# Nanobody design against a Pseudoalteromonas luteoviolacea carrier domain

The target is a carrier domain-containing protein from Pseudoalteromonas luteoviolacea, possibly just one domain of it. The site spans short helices and their adjoining loops, and mixes hydrophobic side chains with acidic ones.

Target sequence: MKDIEQTVLALCQEILNLESVSLQDDFFDIGGDSLSAIKLLSRTDALYGEDALTADALFEDGRLGAVAEFITQNQTATA

Starting nanobody (VHH): QVQLVESGGGLVQAGGSLRLSCAASGFTSDHYVVAWYRQAPGKEREWVAAITISRGIAKYADSVKGRFTISRDNAKNTVYLQMNSLKPEDTAVYYCYVFSSDEYWGQGTQVTVSA

This is the structural model for those sequences.
Amino acid sequence: MKDIEQTVLALCQEILNLESVSLQDDFFDIGGDSLSAIKLLSRTDALYGEDALTADALFEDGRLGAVAEFITQNQTATA
Amino acid sequence: QVQLVESGGGLVQAGGSLRLSCAASGFTSDHYVVAWYRQAPGKEREWVAAITISRGIAKYADSVKGRFTISRDNAKNTVYLQMNSLKPEDTAVYYCYVFSSDEYWGQGTQVTVSA
């Protein structure tokens, strides 16, 4: 959980070129768009496996804490 | 083979409406995203709206919320952008963008909103 949370925060800072982000921020409210969303999905696929984060999940709840939780649940569901 | 067909652009007076269409075929799954981007002369490309094809979940840029509606018709493999209450600042070339396993861009359709 915390490792995935820290990774999601760092990825979003890098992708969106922001000085700081928090778990309560919504990806699309802090400057995310379709292209940046795809970059995030590509990075999470590489780190956590294909479809660890999906476009549907990100669009439905873009809060960065919710994103990390979704990835965590997919990790344990496939194990 | 993936194909994108855009239509619906044109000239309209401020306050008017247009509906853009992006027919996207040749995809092997419903796990793709369709977006509209726009680019006015001398400006960077700007995201407008996007929709997921599998569940139809839409997101909008703040500048168009409440005026534009993105929707999908999976039976026709077509995504629509209904643009209402158009303003001169909406004038741009509008591009359909599709992401699945690869990225695909349409050739663009001109929307011109006169004062």

Residues are numbered sequentially along each chain, not by an antibody scheme. All structures and binding outcomes here come from computation, not from experiment. Each trial is built on and compared with the template, the best design so far.

Trial 1. The replacements are S54G+R55K+F99N. In CDR2, S54 hydrogen-bonds to target D56 and R55 forms a salt bridge with target E60; in CDR3, F99 rests against target I38. Predicted binding is essentially unchanged, and the template stays. G54 loses the hydrogen bond and K55 the salt bridge, but the K55 backbone bonds to target D56 and N99 still meets target I38. Binder V33 also gains packing, so gains may offset losses.

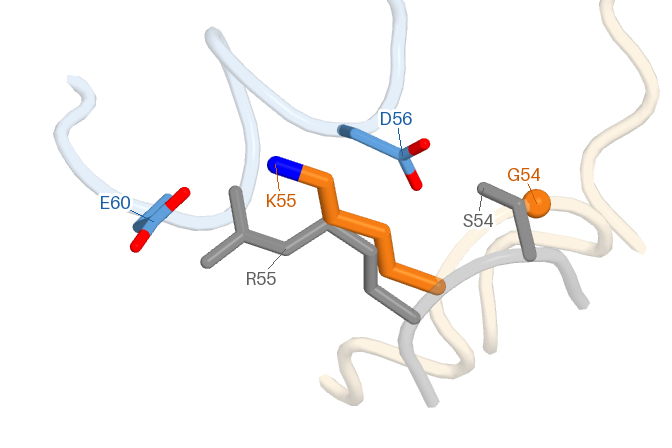
R55K and S54G beside target D56 and E60, with old side chains gray, new ones orange and target residues blue. The close-ups each come from a single predicted structure, whose polar contacts are dashed; the discussion ignores those that don't recur across predictions.

Trial 2. A50D+S54E+F99Y alters A50, a CDR2 residue lying against target F59, along with the contacts of S54 to target D56 and F99 to target I38. The variant ranks far worse and has no reliable pose. Adding acids opposite an acidic surface, one beside a phenyl ring, is a plausible cause.

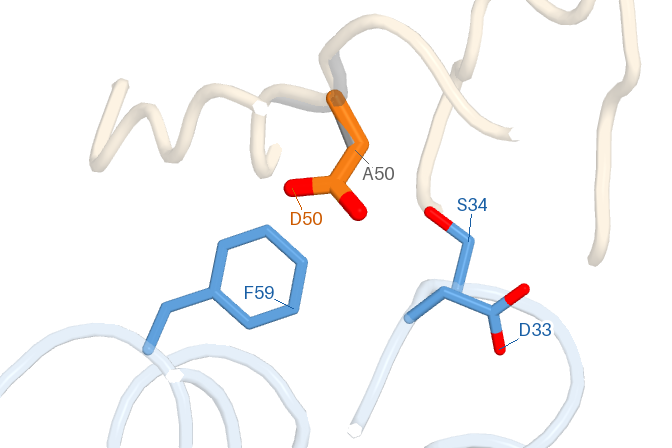
A50D laid onto the template's pose, with target D33, S34 and F59.

Trial 3. In A50T+R55Q+K59T, the original A50 touches target F59, R55 pairs with target E60, and CDR2's K59 lies against target F28 and F59, bonding to the latter's backbone. Predicted binding is greatly reduced, with no dependable placement. Removing positive charges and enlarging position 50 could each contribute.

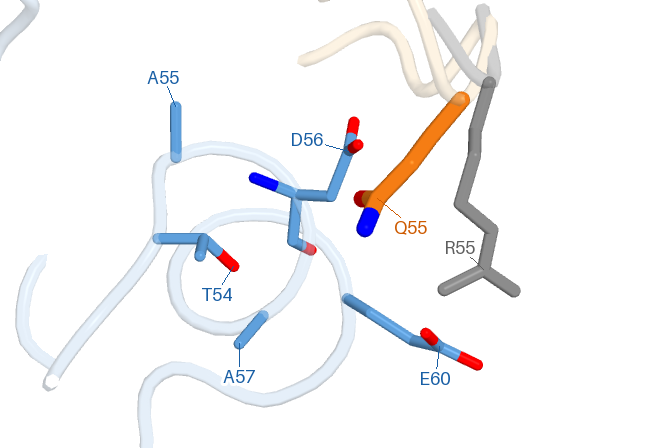
R55Q laid onto the template's pose, near target D56 and E60.

Trial 4. I51F+S54R+E103R replaces I51 in CDR2, which grazes target F59, S54, which bonds to target D56, and E103 in CDR3, which grazes target L35. The variant underperforms in silico. R103 packs against target L35 and I38, but F51 has no stable contact and R54 only brushes target D56. The pose shifts and framework Y37 loses its hydrogen bonds to target D33 and the L35 backbone, which may outweigh the new contacts.

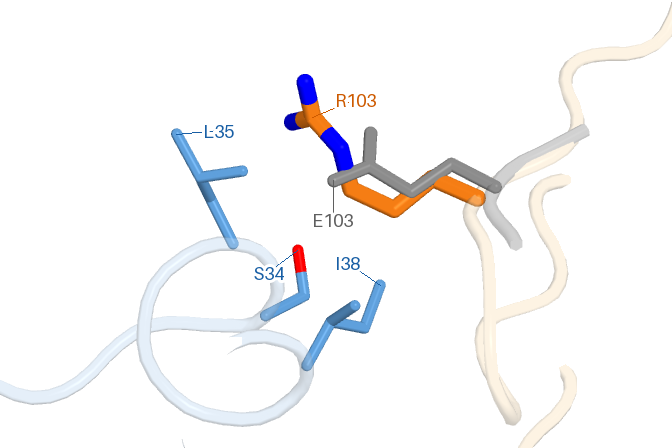
E103R with target S34, L35 and I38, the old binder laid onto the new pose.

Trial 5. The replacements are A35I+K59S+Y97R. A35 in CDR1 lightly touches target S34, K59 lies along target F28 and F59, and Y97 in CDR3 covers target L35 and I38. This design ranks far worse, and its position on the target is uncertain. Crowding at 35, lost reach at 59 and a charge facing hydrophobic residues at 97 are all possible reasons.

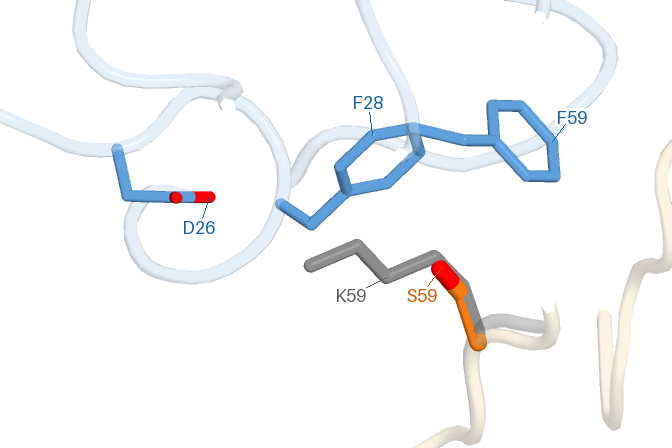
K59S laid onto the template's pose, with target D26, F28 and F59.

Trial 6. D102N changes a CDR3 residue with no lasting target contact. The ranking holds about level, so the template is kept. N102 makes no steady contact either, and this charge seems too remote to matter.

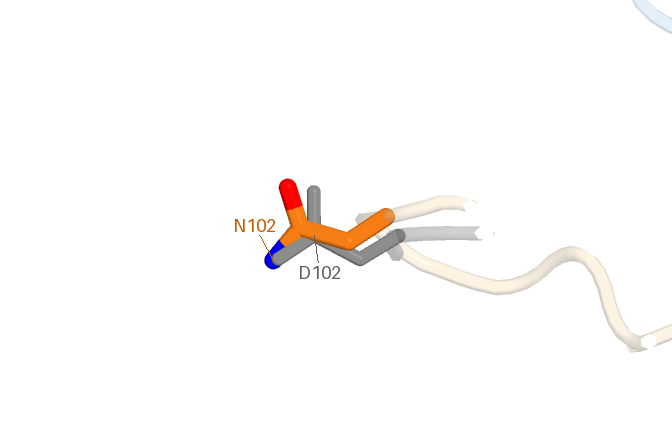
D102N, with no target residue close enough to draw.

Trial 7. T52I+R55Y+Y97K involves T52 in CDR2, which bonds to target D56 and packs against target A55 and F59, R55, the partner of target E60, and Y97, which covers target L35 and I38. The variant is predicted to bind far more weakly and finds no trustworthy pose. Isoleucine lacks the hydroxyl, tyrosine the charge and lysine the ring of the residues they replace; any of these losses might matter.

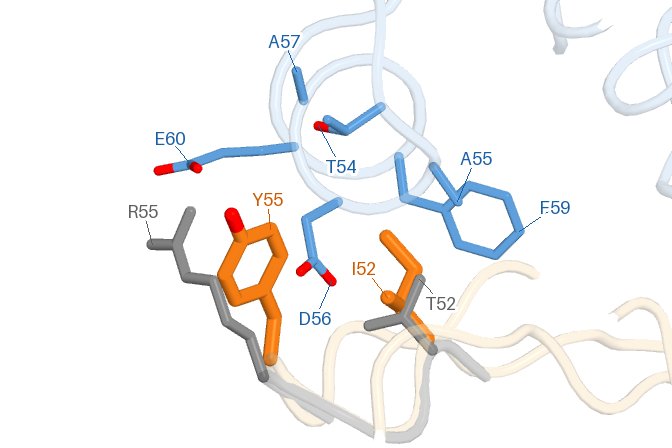
T52I and R55Y laid onto the template's pose, near target A55, D56, F59 and E60.

Trial 8. V33M lengthens a CDR1 side chain that only just reaches target A55 and F59. Predicted binding is improved, and this becomes the template. M33 packs against target S34, I38 and F59, and the backbone of binder R55 gains a hydrogen bond to target D56. The long, flexible methionine probably fills hydrophobic space that valine leaves open.

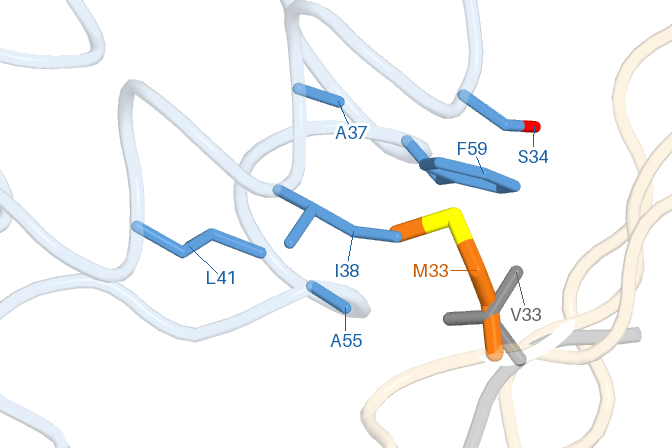
V33M among target S34, I38, A55 and F59.

Trial 9. A35H places a ring where the binder's alanine grazes target S34. The design underperforms badly in silico, without a credible pose. As the only replacement, histidine accounts for the drop, probably because there is too little room for it.

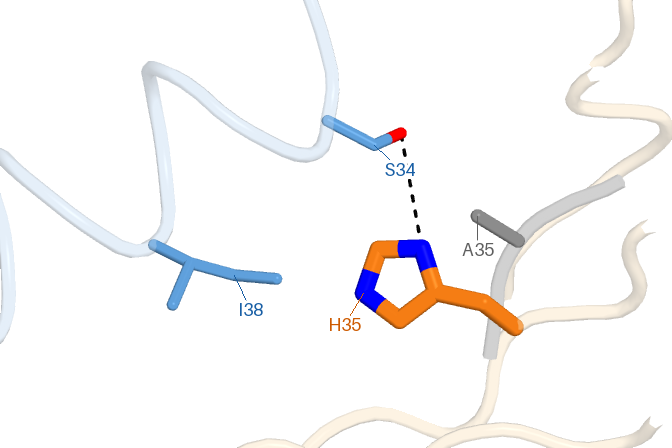
A35H with target S34 and I38.

Trial 10. A35V+I51L+Y97M changes the light contacts of A35 with target S34 and I51 with target F59, plus Y97's packing on target L35 and I38. It ranks far worse. V35 only skims target I38, L51 has no steady partner, and M97 keeps target I38 but loses L35. Binder Y37 also loses its bond to target D33 and its packing on S34, suggesting that the framework sits less well.

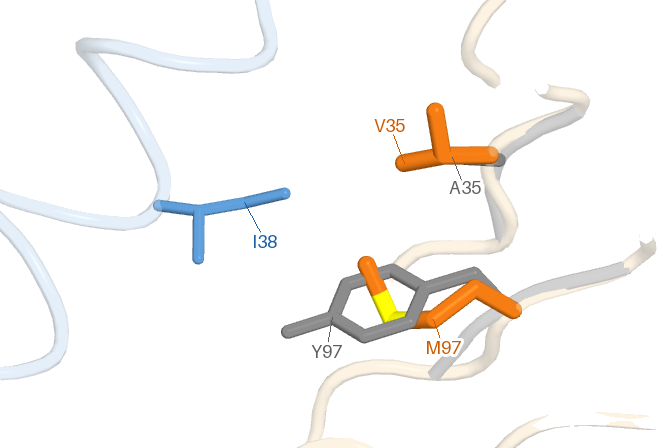
Y97M and A35V with target I38, the old binder laid onto the new pose.

Trial 11. S54T adds a methyl group to the serine that bonds to target D56. Predicted binding is about the same, and the template is retained. T54 makes the same hydrogen bond, and the methyl appears to add nothing.

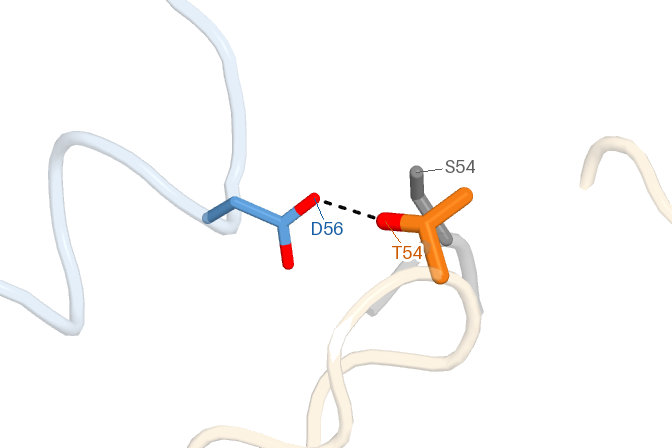
S54T beside target D56.

Trial 12. The replacements are A35V+R55Y+F99Y. A35 grazes target S34, R55 forms salt bridges with target D56 and E60, and F99 meets target I38. Predicted binding falls sharply. Y99 adds hydrogen bonds to target D45 and the S42 backbone, and V35 packs on target S34, but Y55 cannot form salt bridges. As in trial 10, which shares A35V, binder Y37 loses its bond to target D33, and both M33 and Y37 lose packing on target S34. Valine may be wedging this region apart.

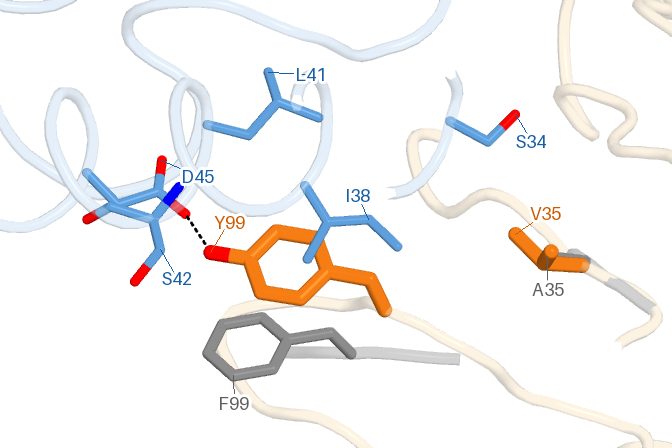
F99Y and A35V with target S34, I38, L41, S42 and D45, the old binder laid onto the new pose.

Trial 13. K59N shortens and neutralizes the lysine lying against target F28 and F59. The variant is predicted to bind much more weakly. N59 still touches both rings, so the contacts do not explain the drop. Lysine's length or its charge near an acidic target may be what counts.

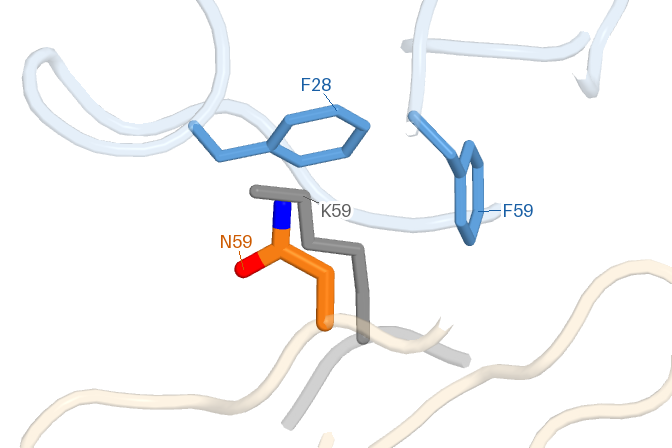
K59N with target F28 and F59.

Trial 14. A50S+I57R+E103I affects A50, against target F59, I57 in CDR2, against target D56, F59 and E60, and E103, at the edge of target L35. The result ranks far worse, with no well-defined pose. Arginine might suit the nearby acids yet be too bulky, or serine too polar for the ring; the effects cannot be separated.

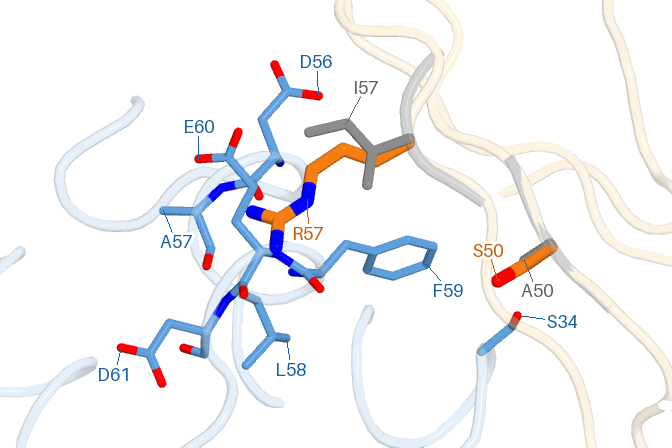
I57R and A50S laid onto the template's pose, near target S34, D56, F59 and E60.

Trial 15. In I57T+A58T+F99R, the old I57 packs against target D56, F59 and E60, neighboring A58 grazes target F59, and F99 rests on target I38. The variant outperforms the template in silico and replaces it. T57 keeps packing on target D56 and F59 and adds a hydrogen bond to D56, while T58 stays marginal and R99 still meets target I38. The new bond and added positive charge may outweigh the loss of binder R55's backbone bond and the approach of binder D62 to the like-charged target D29.

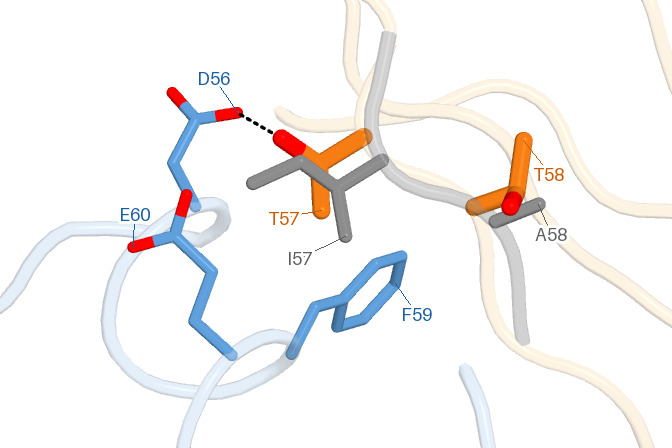
I57T and A58T with target D56, F59 and E60.

Trial 16. M33Q+A50H+R99Y replaces M33, which lies against target S34, I38 and F59, A50, against target F59, and R99, against target I38. Predicted binding drops steeply, and no convincing pose emerges. Greater polarity at 33 and bulk at 50 probably suit the hydrophobic patch poorly, and a positive charge is lost too.

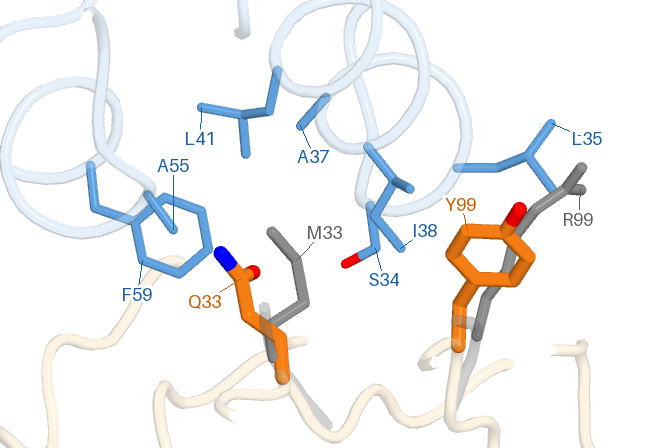
M33Q and R99Y laid onto the template's pose, near target S34, I38, L41 and F59.

Trial 17. D30S+H31K+S54R changes D30 and H31, CDR1 residues without steady target contacts, and S54, which bonds to target D56. The design ranks better and becomes the template. K31 forms salt bridges with target D45, E50 and D51, and R54 with target D51, although binder R55 loses its bridge to target D56. S30 makes no stable contact but removes a negative charge. Better charge matching is the likely reason. S54R also appears in trial 4, with different partners and no such bridge, so its value may depend on context.

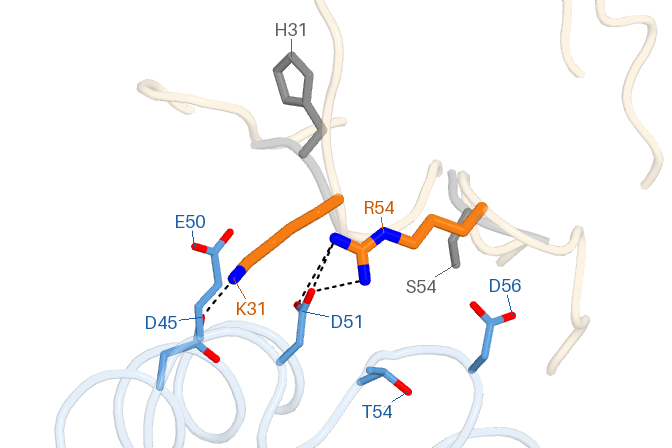
H31K and S54R with target D45, E50, D51 and D56.

The best design overall carries D30S+H31K+V33M+S54R+I57T+A58T+F99R. It ranks far better than the start, and its interface is predicted with confidence.

Final sequence: QVQLVESGGGLVQAGGSLRLSCAASGFTSSKYMVAWYRQAPGKEREWVAAITIRRGTTKYADSVKGRFTISRDNAKNTVYLQMNSLKPEDTAVYYCYVRSSDEYWGQGTQVTVSA

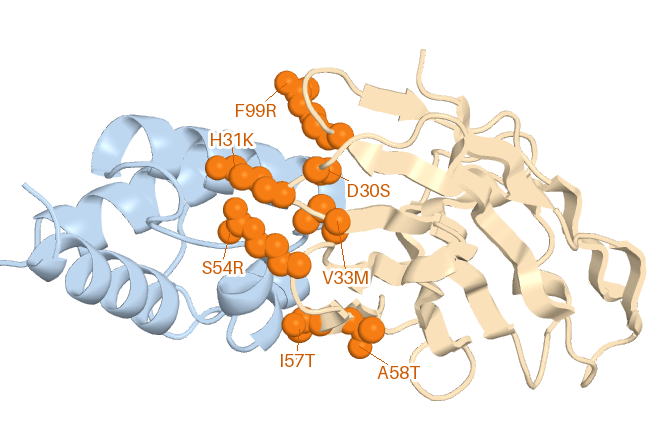
The whole final complex, with the target pale blue, the binder pale orange and side chains that differ from the start as orange spheres.

The predictions favor a binder that covers the target's hydrophobic F28, L35, I38 and F59 closely. Binder position 33 benefits from methionine's nonpolar reach, and K59 is best kept against the target's rings. Y97 and framework W105 cover target L35, while framework Y37 and W47 hydrogen-bond to target D33 and S34, respectively.

Around that center, the models favor positive charges and hydroxyl groups facing the target's acids: binder K31 and R54 toward the patch of target D45, E50 and D51, binder R55 toward target E60, and binder T52 and T57 toward target D56. Support for these comes from contacts and combined replacements only.

The predictions argue against enlarging binder A35 or A50, shortening K59, or replacing Y97, although only A35H and K59N are tested alone. Binder position 99 accepts varied side chains, but every variant with tyrosine there ranks far worse, always alongside other suspect replacements. New contacts do not appear to make up for unseating binder Y37 from target D33.